Client: The target is potato beta-expansin: MAKFGQADQLRNLGRIDIYYKRVSCDHKQNIMFKVERGSNPHFLAIAIEAQNGDGDLSLVEIKHTNSNEWLHMQQMFGATWSINIYPDTQIPPFSIRLTSQNKHQVQADNVIPINWQAREIYYSNVNFSP

The starting antibody Fv, numbered sequentially along each chain: VH: EVQLVESGGGVVQPGGSLRLSCVASGFTVSKRSMNWVRQAPGKGLEWVAFVQGVLNRKYYAESVRGRFTISRDDSKNTVFLQMDSLRPEDTAIYYCAKDLVYTPDNPNDNGLDHWGQGTLVTVSS VL: QSALTQPASVSGSPGQSITISCTGTTSDGGRYDNFSWYQQHPGKAPKAIIFDVKLASSGISNRFSGSKFGNTASLTISGLQAEDEADYYCAAYGDGGALLFGGGTKVTVL

This is the structural model for those sequences.
Amino acid sequence: MAKFGQADQLRNLGRIDIYYKRVSCDHKQNIMFKVERGSNPHFLAIAIEAQNGDGDLSLVEIKHTNSNEWLHMQQMFGATWSINIYPDTQIPPFSIRLTSQNKHQVQADNVIPINWQAREIYYSNVNFSP
Amino acid sequence: EVQLVESGGGVVQPGGSLRLSCVASGFTVSKRSMNWVRQAPGKGLEWVAFVQGVLNRKYYAESVRGRFTISRDDSKNTVFLQMDSLRPEDTAIYYCAKDLVYTPDNPNDNGLDHWGQGTLVTVSS
Amino acid sequence: QSALTQPASVSGSPGQSITISCTGTTSDGGRYDNFSWYQQHPGKAPKAIIFDVKLASSGISNRFSGSKFGNTASLTISGLQAEDEADYYCAAYGDGGALLFGGGTKVTVL
């Protein structure tokens, strides 16, 4: 959930040794996909949370069940990525593939279910190595 | 060659009901998402309802949720809008419209590519 | 009210170019990925003229063009003609599966 992280807002306090730093995280859990409230059958926006490593993604791709094609999602803001959906040809469930800045890749198959809804969180069984 | 023909409009008192029909030709309604869009006299366009083609899921504007029902009869290639508990603010021309079909050559295109001529619904005492 | 904002009216003389703006953000504060544009003459059904930034079909005059920048889509009509006098609506997909329309812009040819 952290866009810039909560702790990163603490500035000019005497107890802060590092103003901003990037750390590699081990969340001890799998990557989660939160479907943003503005999502609908023609538009999917997902926030990608609990990813291990430094949290930087260079590419997020989506594949619908009846296709071999991975489509590029666009970064909307922070950890949120979006794409137009064509409800007659791009049928859920959707698979999500994540590529880190270090070119490591993980794939969450069918993680967005056929009955997906805005504001729901879908849990994968994958994560990047710490 | 895509054609959409609406019918079923008329005059009805508040609290009454009407059923609109949209007969489609040039494509199969069971494979295409279909929309109802309305326009009150002198006003702009307002989306009303949408039925997804393959999954047959139905979506409604908040202003009509619980009162209107979109449905279809695939054997007649026809989409319906059942309008119950009608109110004066439902007075409008109702258009049937077809979703644009995705192509790889136009991956950012989205919207309503074909529209019917509309049918007038008047709700008044 | 999360609306697509269009000017109420735009006018021009024959032969001039005019531009209609359409501005809005998603309910999550983001940018719409695409817009569509519809022309409606009095007493007629709407007709699609632009999907995203391209002509909706080969039957639409190339005097129409679309563009987008930031949160604003623009429809430009070059070589304005009398038959361009109509209402113009932008749209984008919003919450709940809705196709959210702008309020419409009346184009007058002077």

Consultant: Every structure and change in binding here is predicted, not measured.

Client: The first mutant has R to N at VH position 57 and Y to N at VL position 93. R57 grazes target I114, N115 and W116; Y93 packs on target H42. Say whether this raises binding.

Consultant: It doesn't; predicted binding falls, so the start remains the reference. No reliable pose emerges to explain why.

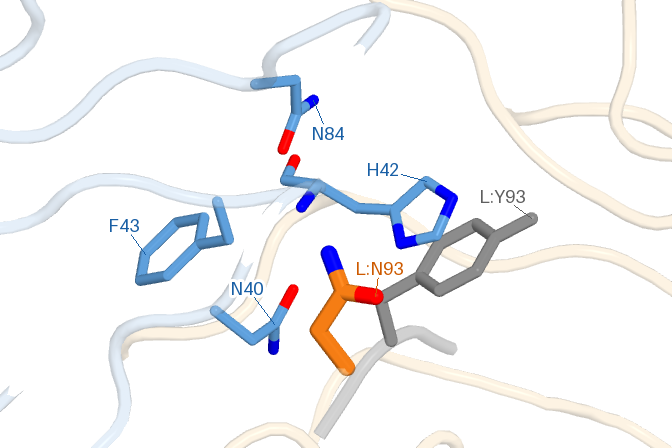
Y to N at VL position 93 near target N40 and H42, with the old side chain gray, the new orange and the target blue. Throughout, dashed lines are the polar contacts of just the one model drawn; a bond that most other predictions lack is treated as absent in the text.

Client: Take N to Q at VH position 110 and D to N at VL position 33. Both lightly touch the target around N84. How does binding shift, if at all?

Consultant: It shifts upward in the prediction, making this the reference. Q110 hydrogen-bonds to the backbone of target H42 and I85 and packs on N84 and Y86, while VL N33 has no stable contact. Glutamine's extra reach may help, though neither edit is tested alone.

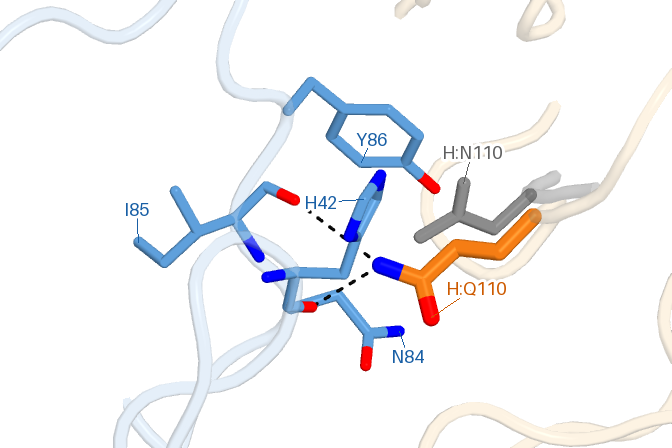
N to Q at VH position 110, with target H42, N84, I85 and Y86.

Client: True or false: D to N at VL position 28, now without a lasting target contact, changes binding very little.

Consultant: True, as modelled, so we keep the reference. N28 only brushes target G38, N40 and F43, and VL R31 packs on target M76, apparently adding little.

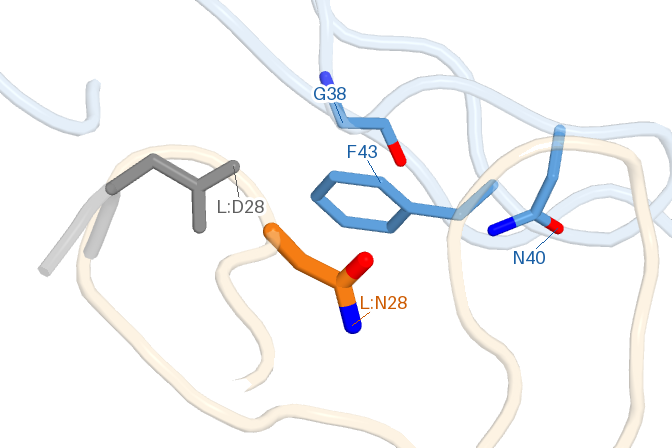
D to N at VL position 28, old binder overlaid on the new pose, with target G38, N40 and F43.

Client: Could V to P at VH position 101, with D to E at VL position 95, cost some grip? V101 has no steady contact; D95 skims target G38.

Consultant: No, the predicted grip tightens, and both edits carry forward. P101 grazes target Y86, and the longer E95 forms salt bridges with target R37 and R119. VH R32 also pairs with target D88, and VH N106 and VL R31 gain hydrogen bonds. Charge pairing or a stiffer loop could be responsible.

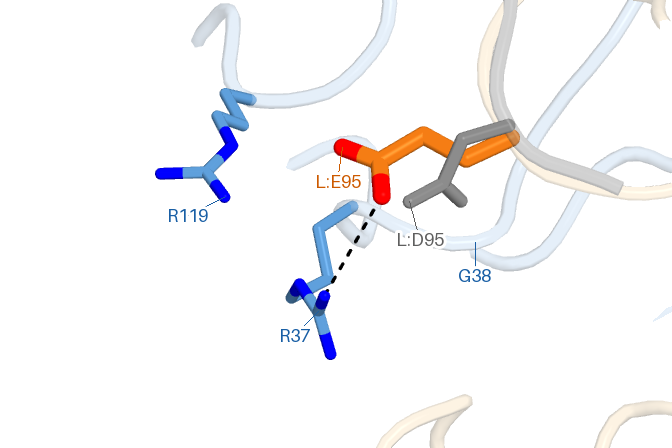
D to E at VL position 95, with target R37, G38 and R119.

Client: VH P107 and D109 hydrogen-bond through their backbones to target Y86. Say whether P to W at position 107 plus D to W at position 109 raises binding.

Consultant: It doesn't; computed binding drops, and the reference stands. Both bonds survive, but VL R31 loses target G38. Two bulky rings may strain the CDR-H3 loop.

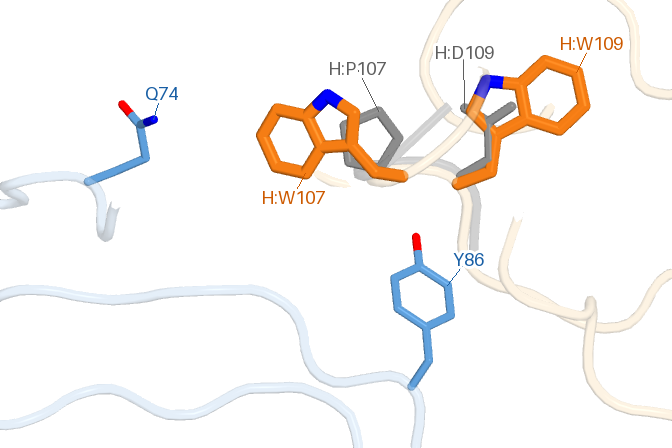
P to W at VH position 107 and D to W at 109, with target Q74 and Y86.

Client: How does binding shift with D to E at VH position 99 and R to G at VL position 31? D99 hydrogen-bonds to target H42, near the like-charged D88; R31 contacts target G38 and F43.

Consultant: Upward, by prediction, giving a new reference. E99 keeps the bond and also packs on H42. G31 hardly touches F43, where VL N33 now packs, and VH S33 lets go of D88. Better packing and less repulsion are plausible causes.

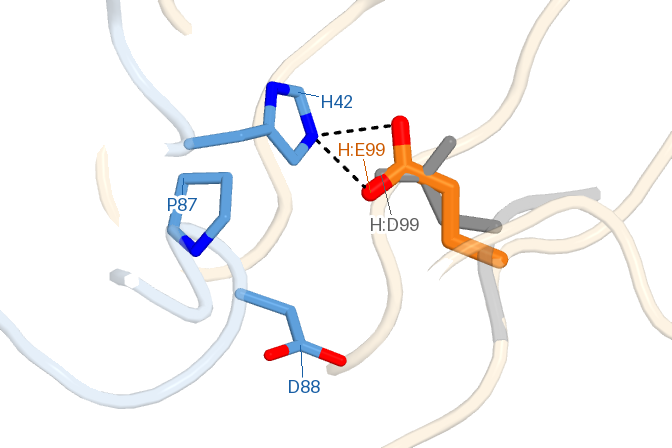
D to E at VH position 99, with target H42, P87 and D88.

Client: In VL, G94's backbone bonds to target N40, and G97 grazes target N40 and P41. True or false: G to P at position 94 plus G to N at position 97 changes little.

Consultant: False; predicted binding deteriorates, so both glycines stay. Those contacts persist, but VH F50 comes off target P41. The loop may need glycine's flexibility.

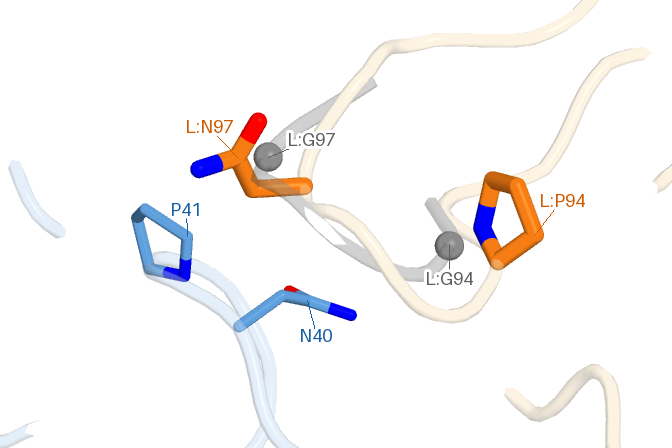
G to P at VL position 94 and G to N at 97, with target N40 and P41.

Client: Could P to L at VH position 101, with D to W at VH position 109, cost grip? P101 brushes target Y86 and D88; D109's backbone bonds to Y86.

Consultant: Yes, the modelled grip loosens, and neither is kept. W109 retains the bond and L101 packs on D88. VH S33 and G53 gain bonds to D88, but VH R32 loses its salt bridge and VH N106 its bond to Y86, suggesting a disturbed loop.

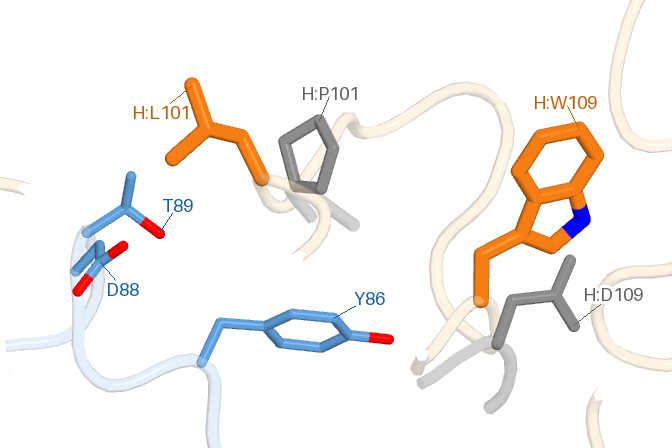
P to L at VH position 101 and D to W at 109, with target Y86, D88 and T89.

Client: Say whether L to P at VL position 55, which has no stable target contact, raises binding.

Consultant: It doesn't; predicted binding is flat, and the reference holds. Proline makes no steady contact either, which probably explains it.

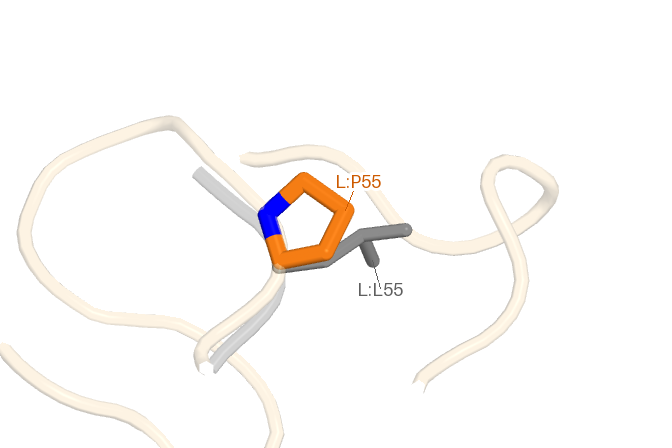
L to P at VL position 55, with no target residue close enough to draw.

Client: VH N108 hydrogen-bonds to target N84, which VL N34 grazes. How does binding shift with N to L at position 108 and N to Q at position 34?

Consultant: It hardly shifts in the model, so neither is adopted. L108 loses the bond, while Q34 packs on target F43 and N84 and VL N33 leaves F43. Gains and losses may cancel.

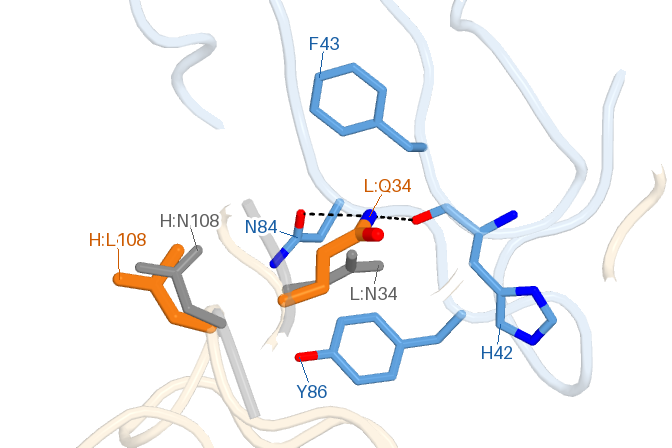
N to L at VH position 108 and N to Q at VL position 34, with target F43, N84 and Y86.

Client: True or false: R to G at VH position 32 plus Y to N at VL position 93 changes little. R32 pairs with target D88; Y93 rests on target H42.

Consultant: True, as predicted; the reference is unchanged. G32 loses the salt bridge, and N93 still packs on H42. Neither the charge nor the ring seems essential here.

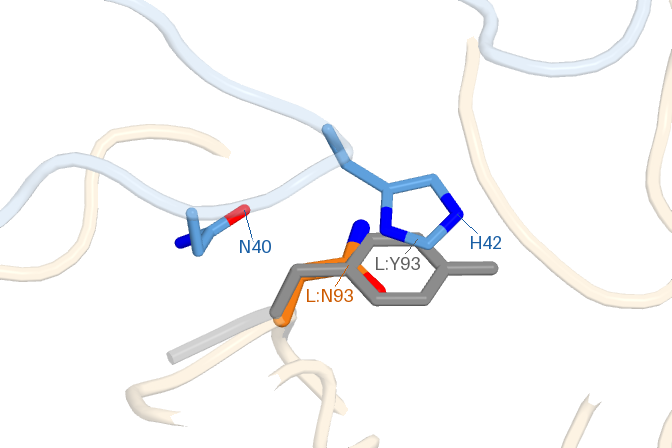
Y to N at VL position 93, with target N40 and H42.

Client: Could Y to P at VL position 93, replacing that same ring on H42, cost grip?

Consultant: Yes, the predicted grip loosens sharply, so tyrosine stays. P93 still packs on H42, but VL N33 loses target F43. Since asparagine can be tolerated, proline probably distorts the backbone.

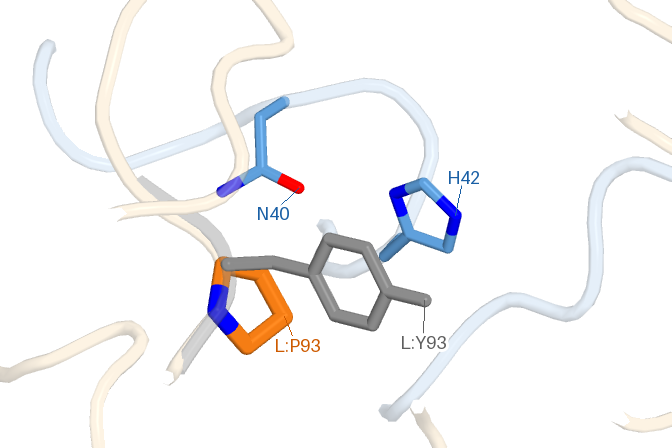
Y to P at VL position 93, with target N40 and H42.

Client: Say whether Q to L at VH position 52 plus E to Y at VL position 95 raises binding. Q52 packs on target P87 and bonds to its backbone; E95 pairs with target R37.

Consultant: It doesn't; predicted binding falls, and both are dropped. L52 packs on target P41 and P87, and Y95 on target R37 and G38. This packing seems a poor trade for the lost polar contacts.

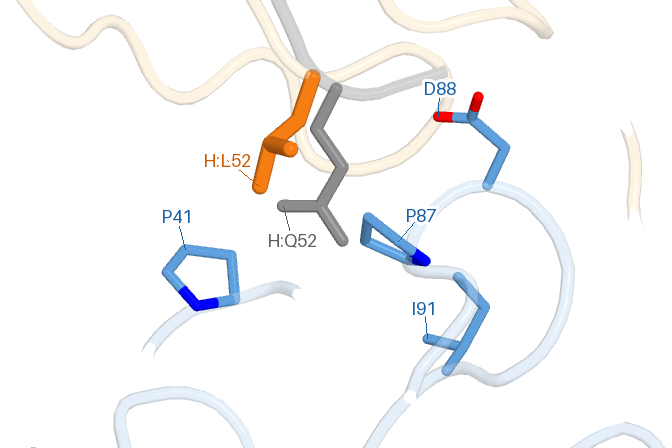
Q to L at VH position 52, with target P41, P87, D88 and I91.

Client: VH L55 packs on target I91 and P92. How does binding shift with L to T at position 55?

Consultant: Downward, in the model, so leucine stays. T55 scarcely reaches I91; it is probably too short and polar for this hydrophobic patch.

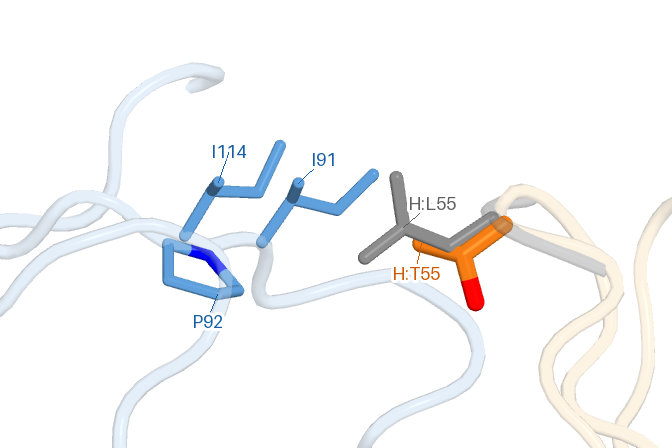
L to T at VH position 55, with target I91, P92 and I114.

Client: VH Y59 lies against target P41. True or false: Y to I at position 59 changes little.

Consultant: False; computed binding deteriorates, and we keep tyrosine. I59 still packs on P41, but VH F50 no longer does. A flat aromatic face likely suits the proline ring better.

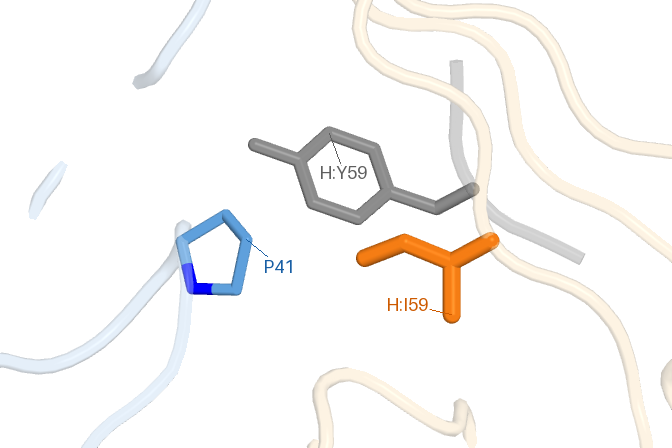
Y to I at VH position 59, with target P41.

Client: In VH, V54 packs on target I91 and Y102 on target Y86. Could V to F at position 54 plus Y to I at position 102 cost grip?

Consultant: Yes, a great deal by prediction, so the reference stands. Both still pack, but VH R32 loses its salt bridge to target D88 and VH N106 its bond to Y86, while VH S33 and G53 gain bonds to D88. Either change of shape could spoil the fit.

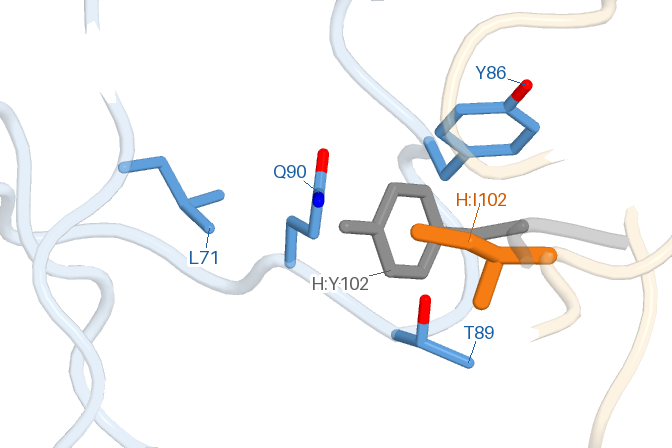
Y to I at VH position 102, with target L71, Y86, T89 and Q90.

Client: VH R57 hydrogen-bonds to the backbone of target I114. Say whether R to K at position 57 raises binding.

Consultant: It does in the prediction, and becomes the reference. K57 has no steady contact, but VH S33 and V54 gain bonds to target D88, and VH P107 to target N84. The benefit seems indirect, perhaps from CDR-H2 settling differently.

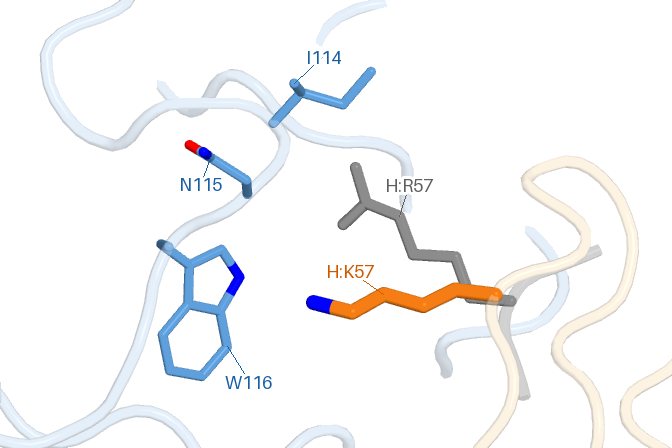
R to K at VH position 57, with target I114, N115 and W116.

Client: Which design is best overall?

Consultant: That mutant, predicted to bind far better than the start, with a confidently modelled interface. It carries VH K57, E99, P101 and Q110, and VL G31, N33 and E95: VH: EVQLVESGGGVVQPGGSLRLSCVASGFTVSKRSMNWVRQAPGKGLEWVAFVQGVLNKKYYAESVRGRFTISRDDSKNTVFLQMDSLRPEDTAIYYCAKELPYTPDNPNDQGLDHWGQGTLVTVSS VL: QSALTQPASVSGSPGQSITISCTGTTSDGGGYNNFSWYQQHPGKAPKAIIFDVKLASSGISNRFSGSKFGNTASLTISGLQAEDEADYYCAAYGEGGALLFGGGTKVTVL

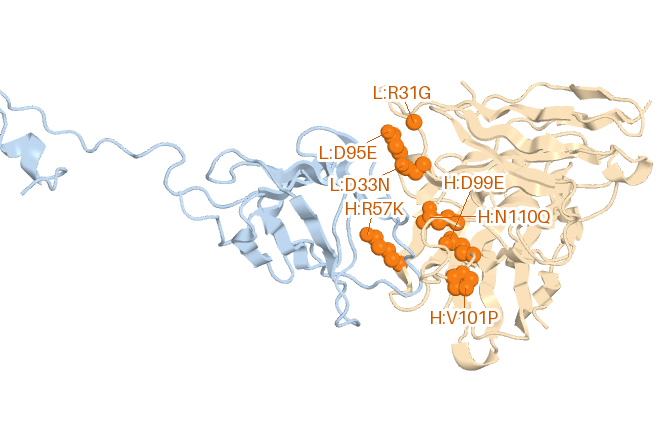
The final complex, target pale blue and binder pale orange, with changed side chains as orange spheres.

Client: What does this target want from a binder?

Consultant: The predictions favor gripping target N40 to F43 and N84 to P92. Long polar side chains suit VH positions 99 and 110, bonding to target H42 and I85, while the CDR-H3 backbone holds target Y86. They favor an aromatic at VH position 59 against target P41 and leucine at VH position 55 against target I91. With less certainty, since these edits come in pairs, they favor keeping VH Q52, V54 and Y102 and the glycines at VL positions 94 and 97. Salt bridges look less dependable: VH R32's seems dispensable, and VL E95's are absent from the final model. Avoid proline at VL position 93, threonine at VH position 55, and probably tryptophan at VH position 109.